Student: The target is CysO, an archaeal sulfur carrier protein. Its site spans a face of beta strands and the neighboring helices and loops.

Target sequence: MKIREIYVRFFGIISSETGHKEIKISTDAKNIGELIVEVCNKYDNLKKRLLSSEDSVLNRHVRCYVNGMDIRLIREYKTRLMDGDKILFLVSFQGG

Starting nanobody: QVQLQESGGGLVQAGGSLRLSCAAAGRTAGIDFMGWFRQAPGKEREFVGTMDIPSGETYYADSVKGRFIISRDNAKNTVYLQMNSLKPEDTAVYYCAALVYERGSRTWEDYWGQGTQVTVSS

Co-folded model of the target and the binder:
Amino acid sequence: MKIREIYVRFFGIISSETGHKEIKISTDAKNIGELIVEVCNKYDNLKKRLLSSEDSVLNRHVRCYVNGMDIRLIREYKTRLMDGDKILFLVSFQGG
Amino acid sequence: QVQLQESGGGLVQAGGSLRLSCAAAGRTAGIDFMGWFRQAPGKEREFVGTMDIPSGETYYADSVKGRFIISRDNAKNTVYLQMNSLKPEDTAVYYCAALVYERGSRTWEDYWGQGTQVTVSS
């Protein structure tokens, strides 16, 4: 129904591949979980880096932040998206 | 505005250790991540590791995990990279980076140091 402009950055092992650039995404996704699925469907090369073997679940070495706040501290995959939200994916190997 | 200054680079034999420092100056309150990237000649800049500054949680590239340790000195806004069991393939220019969510502009901003050379001889 309503389209939102969402801005996504990647930090960590894939930041050099993306050139440390913010990607603008026009989406009707309502929450982070829906956004993750959409991003991975659009960008096949990101899917293996971001998702576990289960297509909608982040790899355990990936953290996601909305407007500077870790989604684990909000509502995880149900964290609500708002127009203009700035999303960061931190991608590492085996870490804390 | 955040300014970053690296130090501690140099020449070291394989198996040796070095400690890099990154001093942050300027508007250092609210930094979200501070960490390290490196770039070897003819290669793309690669992630080494970072610290989530509020939580102290650290994240590393697989190639350095277990050998490199990121720590900090809150009193001086300095982040350290302790590099142990160094290998010739660790030879690179090491860059400090800070990532900040600027709430006023609602943007993620990154800041980089000038780099410091680390050379590991066999």

How are mutations to the nanobody assessed?

Tutor: The structures, and whether binding rises, falls or holds, are all computed rather than measured. Each round builds on the current lead and is compared with it.

Student: What comes of phenylalanine 33 to alanine with glutamate 57 to arginine?

Tutor: Phe33 in CDR1 rests against target Phe11, Tyr65, Leu88 and Leu90, while Glu57 in CDR2 forms a salt bridge with target Arg72. The variant is predicted to bind worse. The pose shifts, and Ala33 keeps only Phe11 and Leu90. Arg57 meets target Phe93 and Gln94 but sits near Arg63, so repulsion may contribute.

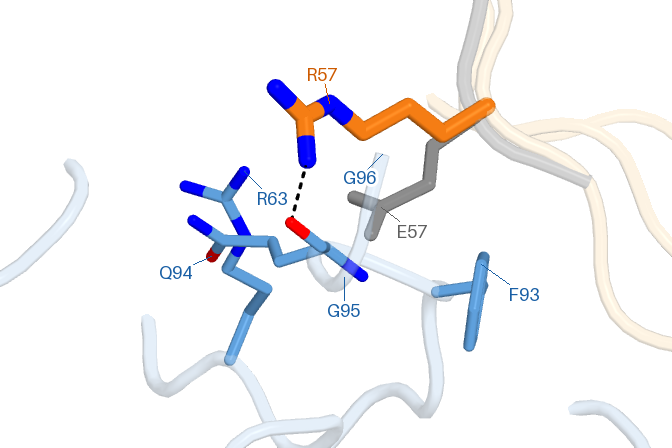
Glutamate 57 to arginine in the new pose, with the old side chain gray, the new one orange, and target residues including Arg63, Phe93 and Gln94 blue. The close-ups each come from a single predicted structure, whose polar contacts are dashed; the text follows the consensus of the predictions, so the two can differ.

Student: And tyrosine 59 to phenylalanine with leucine 99 to arginine?

Tutor: Tyr59 in CDR2 contacts target Arg63, Leu90 and Ser92; Leu99 in CDR3 contacts target Phe11 and Leu88. The calculation strongly disfavors the pair. No reliable pose emerges, plausibly because a charge suits that hydrophobic patch poorly.

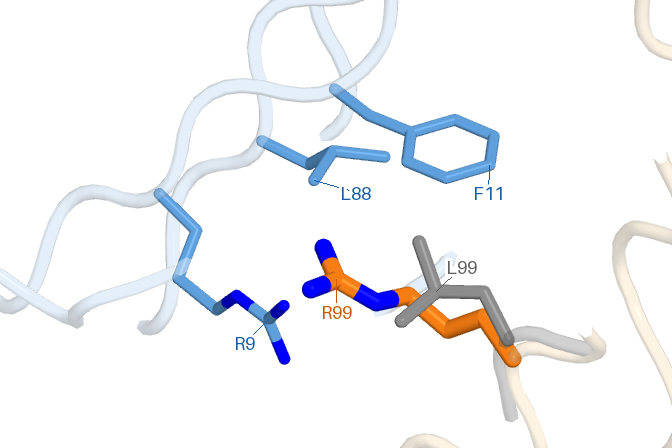
Leucine 99 to arginine, overlaid on the earlier pose near target Arg9, Phe11 and Leu88.

Student: What about glutamate 57 to glutamine with leucine 99 to glutamate?

Tutor: These replace the partners of target Arg72 and of the Phe11 and Leu88 patch. Predicted binding is far worse, and the placement is uncertain. Burying either charge at binder position 99 seems costly, though neither is tested alone.

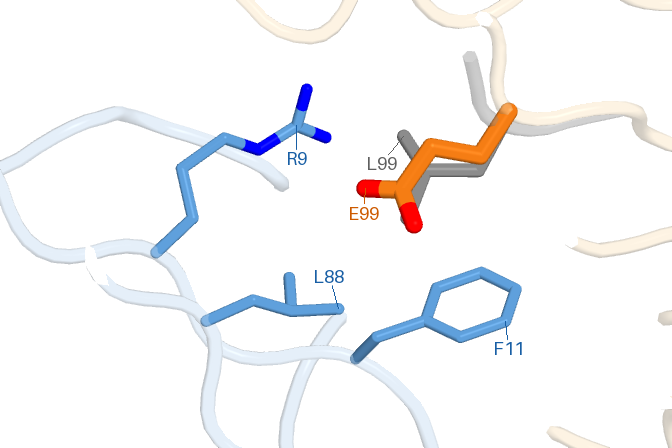
Leucine 99 to glutamate, overlaid on the earlier pose near target Arg9, Phe11 and Leu88.

Student: Phenylalanine 33 to tryptophan with tyrosine 101 to isoleucine?

Tutor: Phe33 lies on the target's strands. Tyr101 in CDR3 hydrogen-bonds to target Asn67 and lies against Gly68 and Lys86. This variant is strongly disfavored, with no dependable pose. Tryptophan may crowd the strands, or isoleucine may be a poor substitute for a flat ring.

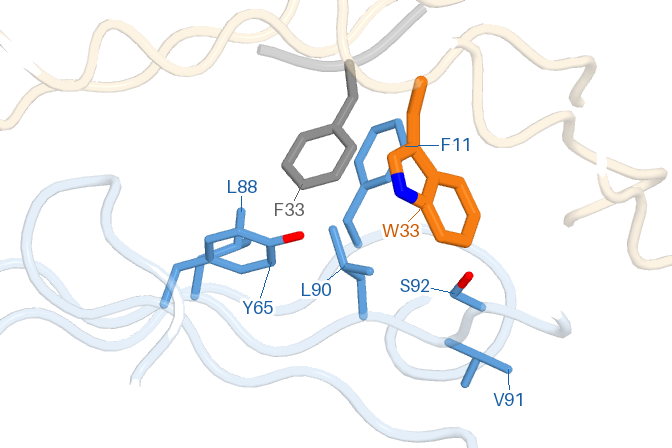
Phenylalanine 33 to tryptophan, with target Phe11, Tyr65, Leu88 and Leu90.

Student: How does aspartate 52 to methionine fare with tyrosine 59 to serine?

Tutor: Asp52 in CDR2 hydrogen-bonds to target Tyr65, and Tyr59 meets target Arg63, Leu90 and Ser92. Predicted binding is about unchanged, so the starting design remains the current lead. Met52 reaches target Ser92, while Ser59 only grazes the surface. Binder Glu57 trades target Arg72 for Ser92, Phe93 and Gln94, perhaps offsetting the losses.

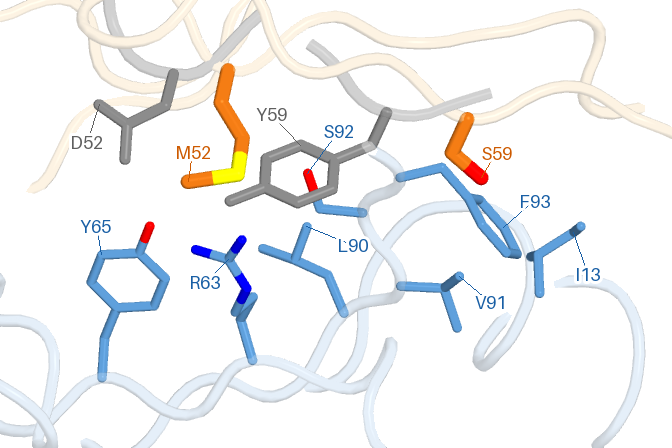
Tyrosine 59 to serine and aspartate 52 to methionine, with target Arg63, Tyr65 and Ser92.

Student: Leucine 99 to phenylalanine with aspartate 110 to tyrosine?

Tutor: Leu99 sits on target Phe11 and Leu88, and Asp110 in CDR3 pairs with target Arg9. The result is predicted to bind much worse and cannot be placed reliably. The bulkier ring at 99, the loss of the salt bridge, or both could be responsible.

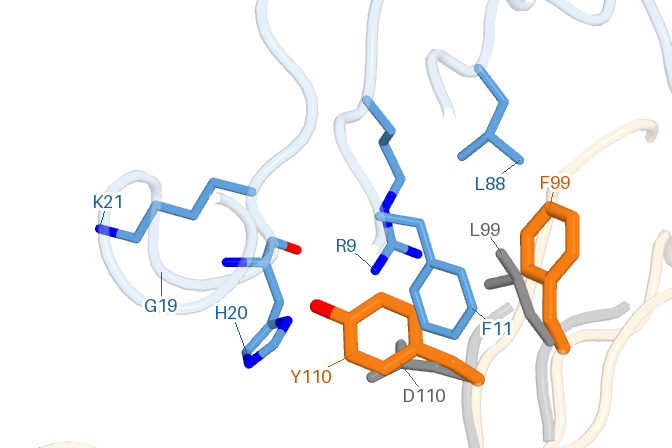
Leucine 99 to phenylalanine and aspartate 110 to tyrosine, overlaid on the earlier pose near target Arg9, Phe11 and Leu88.

Student: What of tyrosine 101 to arginine with arginine 106 to histidine?

Tutor: Tyr101 covers target Asn67, Gly68 and Lys86. Arg106, also in CDR3, makes a salt bridge with target Asp85 and a backbone hydrogen bond to Lys86. The calculation heavily disfavors this, leaving the pose unresolved. Arg101 might repel Lys86, and a mostly neutral histidine would pair poorly with Asp85.

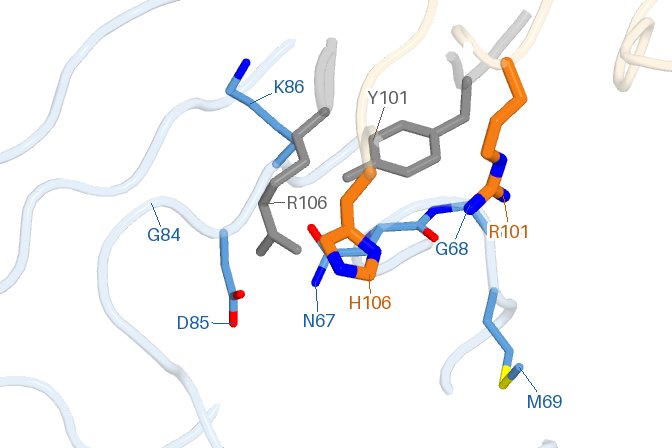
Arginine 106 to histidine and tyrosine 101 to arginine, overlaid on the earlier pose near target Asn67, Asp85 and Lys86.

Student: Tyrosine 101 to threonine with glutamate 109 to tyrosine?

Tutor: Tyr101 lies on the target's Asn67 loop, whereas Glu109 in CDR3 only brushes target Arg9. Binding is predicted to be far worse, with no trustworthy pose. Since Glu109 touches so little, the missing ring at 101 is the likelier cause.

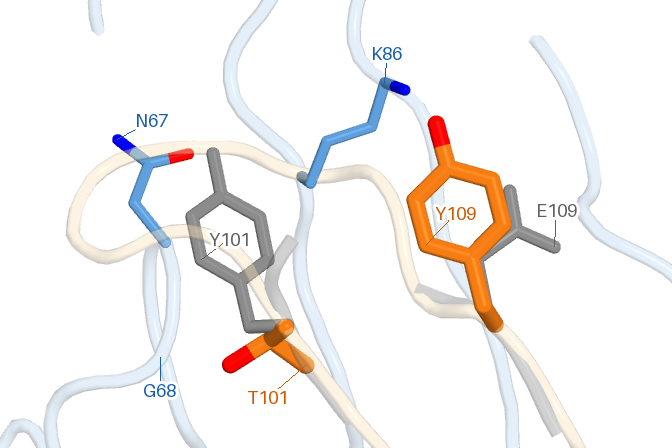
Tyrosine 101 to threonine and glutamate 109 to tyrosine, overlaid on the earlier pose with target Asn67, Gly68 and Lys86.

Student: And if tyrosine 101 to threonine comes with glutamate 57 to asparagine?

Tutor: The old residues contact that same loop and target Arg72, respectively. This too is strongly disfavored and lacks a clear pose. The shared mutation suggests that threonine is too small to cover the loop.

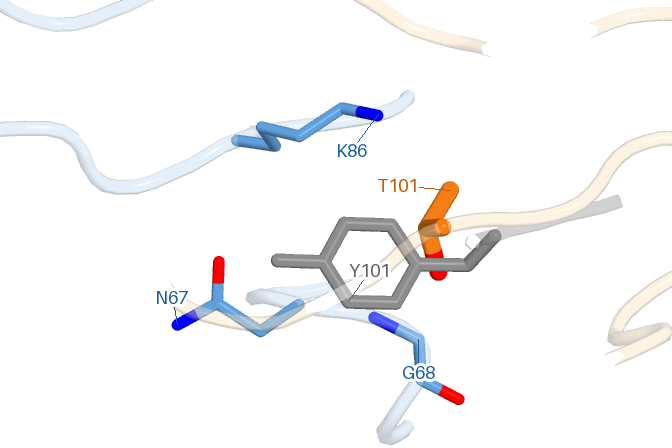
Tyrosine 101 to threonine, with target Asn67, Gly68 and Lys86.

Student: Phenylalanine 33 to alanine with tyrosine 101 to tryptophan?

Tutor: Phe33 touches target Phe11, Tyr65, Leu88 and Leu90; Tyr101 touches target Asn67, Gly68 and Lys86. This variant is predicted to bind better and becomes the current lead. Trp101 keeps those neighbors without the hydrogen bond, suggesting that the ring matters more than the hydroxyl. Ala33 retains Phe11 and Leu90, and the pose shifts, bringing binder Phe37 against target Gly12 and binder Glu57 from target Arg72 to Phe93. The smaller alanine may permit this, but neither mutation can be credited alone.

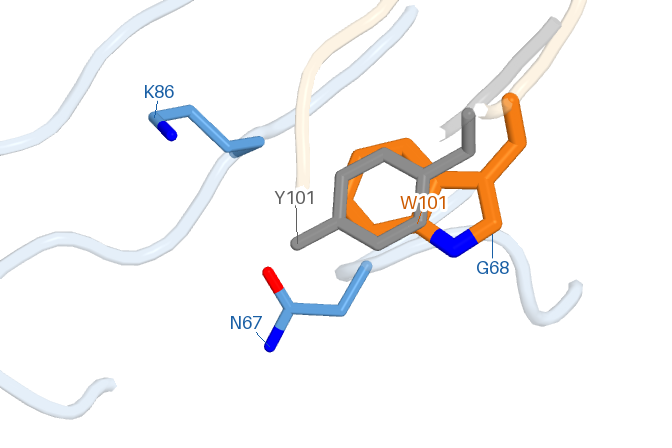
Tyrosine 101 to tryptophan, with target Asn67, Gly68 and Lys86.

Student: What about threonine 107 to leucine with tryptophan 108 to tyrosine, in CDR3?

Tutor: Thr107 skims target Lys86. Trp108 lies against target Arg9, Tyr65, Gly68 and Leu88, and its backbone hydrogen-bonds to Arg9. The calculation strongly disfavors the pair and gives no reliable pose. Tyrosine may be too small to fill tryptophan's place.

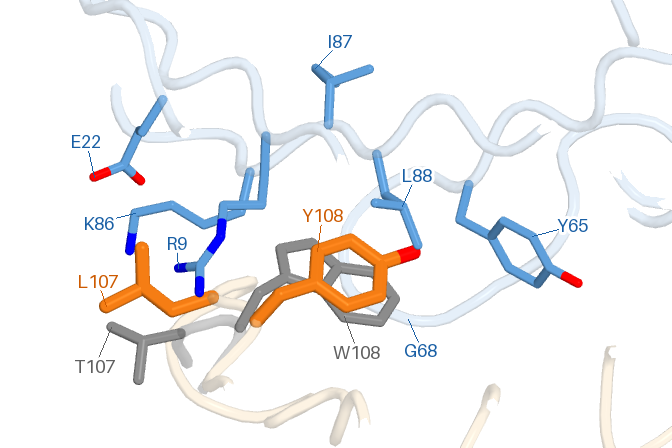
Tryptophan 108 to tyrosine and threonine 107 to leucine, overlaid on the earlier pose near target Arg9, Tyr65, Lys86 and Leu88.

Student: Tryptophan 101 to asparagine with arginine 106 to leucine?

Tutor: Trp101 covers target Asn67, Gly68 and Lys86, and the backbone of Arg106 bonds to that lysine. Predicted binding is much worse, with the placement uncertain. This again fits a need for a ring at 101, although Leu106 may contribute.

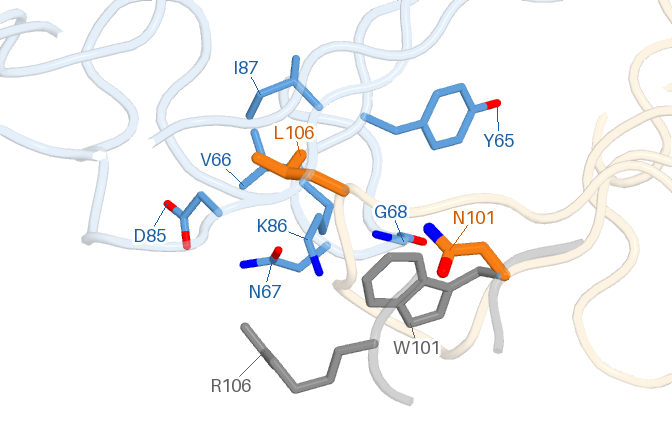
Arginine 106 to leucine and tryptophan 101 to asparagine, overlaid on the earlier pose near target Asn67, Gly68 and Lys86.

Student: And serine 105 to threonine with arginine 106 to valine?

Tutor: Ser105 in CDR3 lightly touches target Lys86, the partner of Arg106's backbone. The variant is heavily disfavored, and no pose is dependable. Side-chain contacts don't explain this; beta-branched residues might distort the binder's loop.

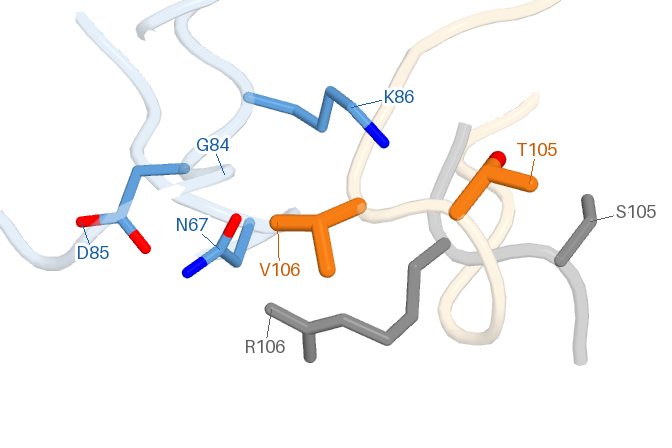
Arginine 106 to valine and serine 105 to threonine, overlaid on the earlier pose near target Asp85 and Lys86.

Student: Glutamate 57 to glutamine with leucine 99 to isoleucine?

Tutor: Glu57 now pairs with target Arg63, hydrogen-bonds to Ser92 and contacts Phe93. Leu99 still meets target Phe11 and Leu88. Predicted binding holds about level, and neither mutation is kept. Gln57 retains Phe93, and Ile99 keeps leucine's partners, so the charge at 57 appears dispensable and isoleucine tolerated.

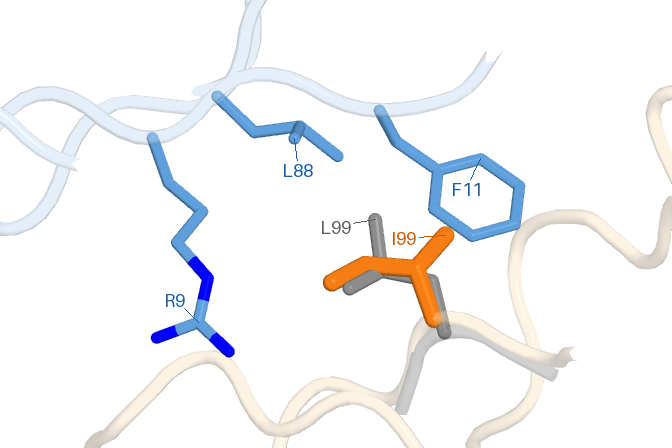
Leucine 99 to isoleucine, with target Arg9, Phe11 and Leu88.

Student: What if leucine 99 to isoleucine accompanies methionine 34 to valine?

Tutor: Leu99 has those same partners, while Met34 in CDR1 has no consistent target contact. The calculation favors this pair, and both enter the current lead. Ile99 preserves the packing, and Val34 grazes target Phe11. Binder Thr50 and Trp108 gain hydrogen bonds to the target backbone at Val91 and Lys86, respectively. The Trp108 bond also appears in the previous round, so an indirect effect of Val34 may be the difference.

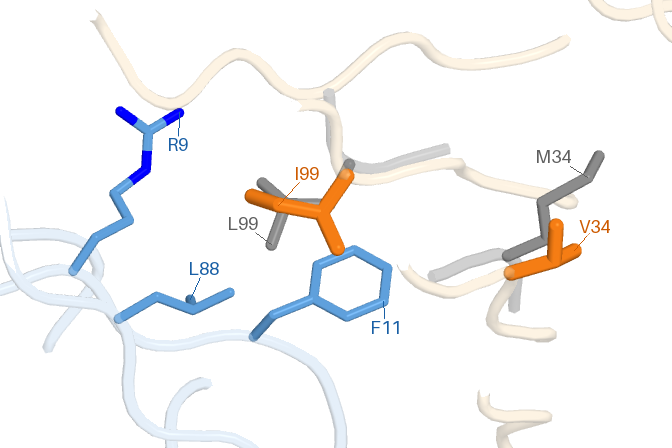
Leucine 99 to isoleucine and methionine 34 to valine, with target Arg9, Phe11 and Leu88.

Student: Valine 34 to isoleucine with tyrosine 59 to phenylalanine?

Tutor: Val34 brushes target Phe11. Tyr59 now lies against target Ile13, Val91, Phe93 and Gln94 and hydrogen-bonds to Arg49. The variant is predicted to bind about equally, so the current lead stands. Ile34 remains peripheral, and Phe59 keeps the ring's packing, suggesting that the hydroxyl adds little.

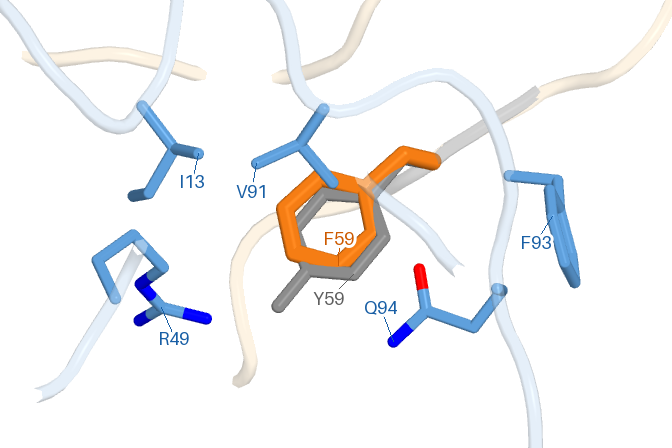
Tyrosine 59 to phenylalanine, with target Ile13, Arg49, Val91 and Phe93.

Student: How about glutamate 57 to phenylalanine with tyrosine 59 to glutamine?

Tutor: Glu57 meets target Arg63 and Phe93, and Tyr59 occupies the patch just described. The calculation strongly disfavors this. Phe57 contacts target Ser92 and Phe93, but Gln59 keeps only Val91, and binder Thr58 loses its backbone bond to target Gln94. Lost ring packing may matter in this pose, though serine at 59 is tolerated earlier, so Phe57 could share the blame.

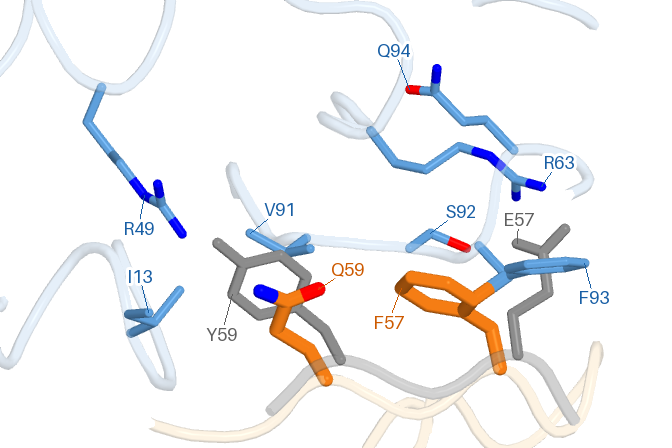
Tyrosine 59 to glutamine and glutamate 57 to phenylalanine, with target Ile13, Arg63, Val91 and Phe93.

Student: Aspartate 32 to phenylalanine with aspartate 52 to methionine?

Tutor: Asp32 in CDR1 has no stable target contact, and Asp52 hydrogen-bonds to target Tyr65. The pair is predicted to bind better, and both are kept. Phe32 settles against target Tyr65 and Gly68, and Met52 against target Leu90 and Ser92. Broader hydrophobic coverage probably helps, though their contributions cannot be separated.

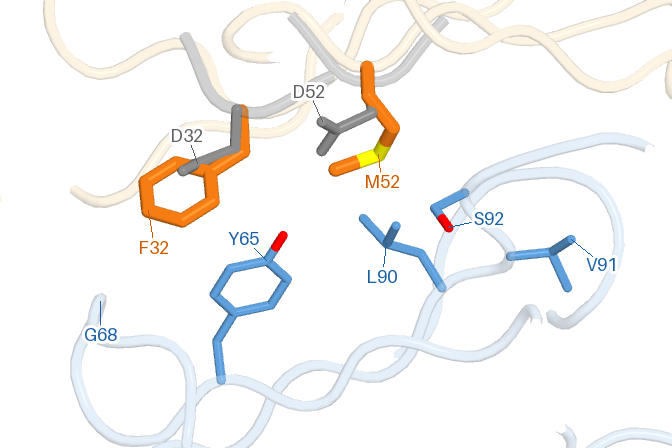
Aspartate 52 to methionine and aspartate 32 to phenylalanine, with target Tyr65, Gly68, Leu90 and Ser92.

Student: Which design is best overall?

Tutor: That one, carrying Phe32, Ala33, Val34, Met52, Ile99 and Trp101. Its modelled interface is confident, and it is predicted to bind far better than the start.

Final sequence: QVQLQESGGGLVQAGGSLRLSCAAAGRTAGIFAVGWFRQAPGKEREFVGTMMIPSGETYYADSVKGRFIISRDNAKNTVYLQMNSLKPEDTAVYYCAAIVWERGSRTWEDYWGQGTQVTVSS

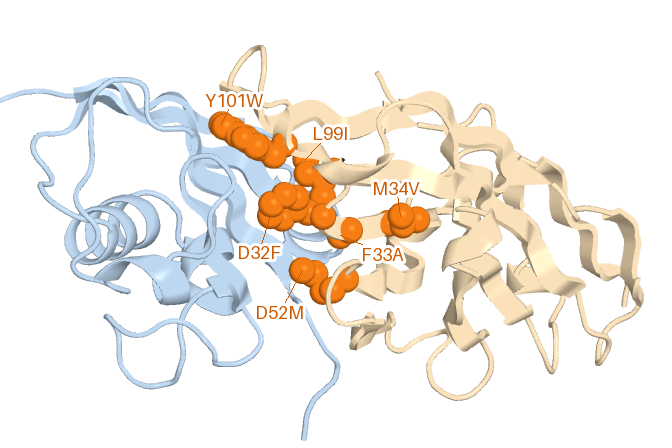
The final complex, with the target pale blue, the binder pale orange, and side chains that differ from the start as orange spheres.

Student: So what does this target want from a binder?

Tutor: The predictions favor hydrophobic coverage of its strands. Binder Ala33, Phe37 and Ile99 surround target Phe11, while binder Phe32 and Met52 extend the cover to target Tyr65 and Leu90. They also favor aromatic rings: at 101 over target Asn67 and Gly68, tryptophan at 108 by target Arg9 and Leu88, and probably tyrosine or phenylalanine at 59 by target Ile13 and Phe93. Binder Asp110 complements target Arg9 and Lys21, and backbone hydrogen bonds reach target Arg9, Lys86 and Gln94.

Because the mutations come in pairs, the cautions are inferences. The predictions favor avoiding a charge or ring at binder position 99, a nonaromatic residue at 101, tryptophan at 33 and arginine at 57, while leaving Arg106, Trp108 and Asp110 in place.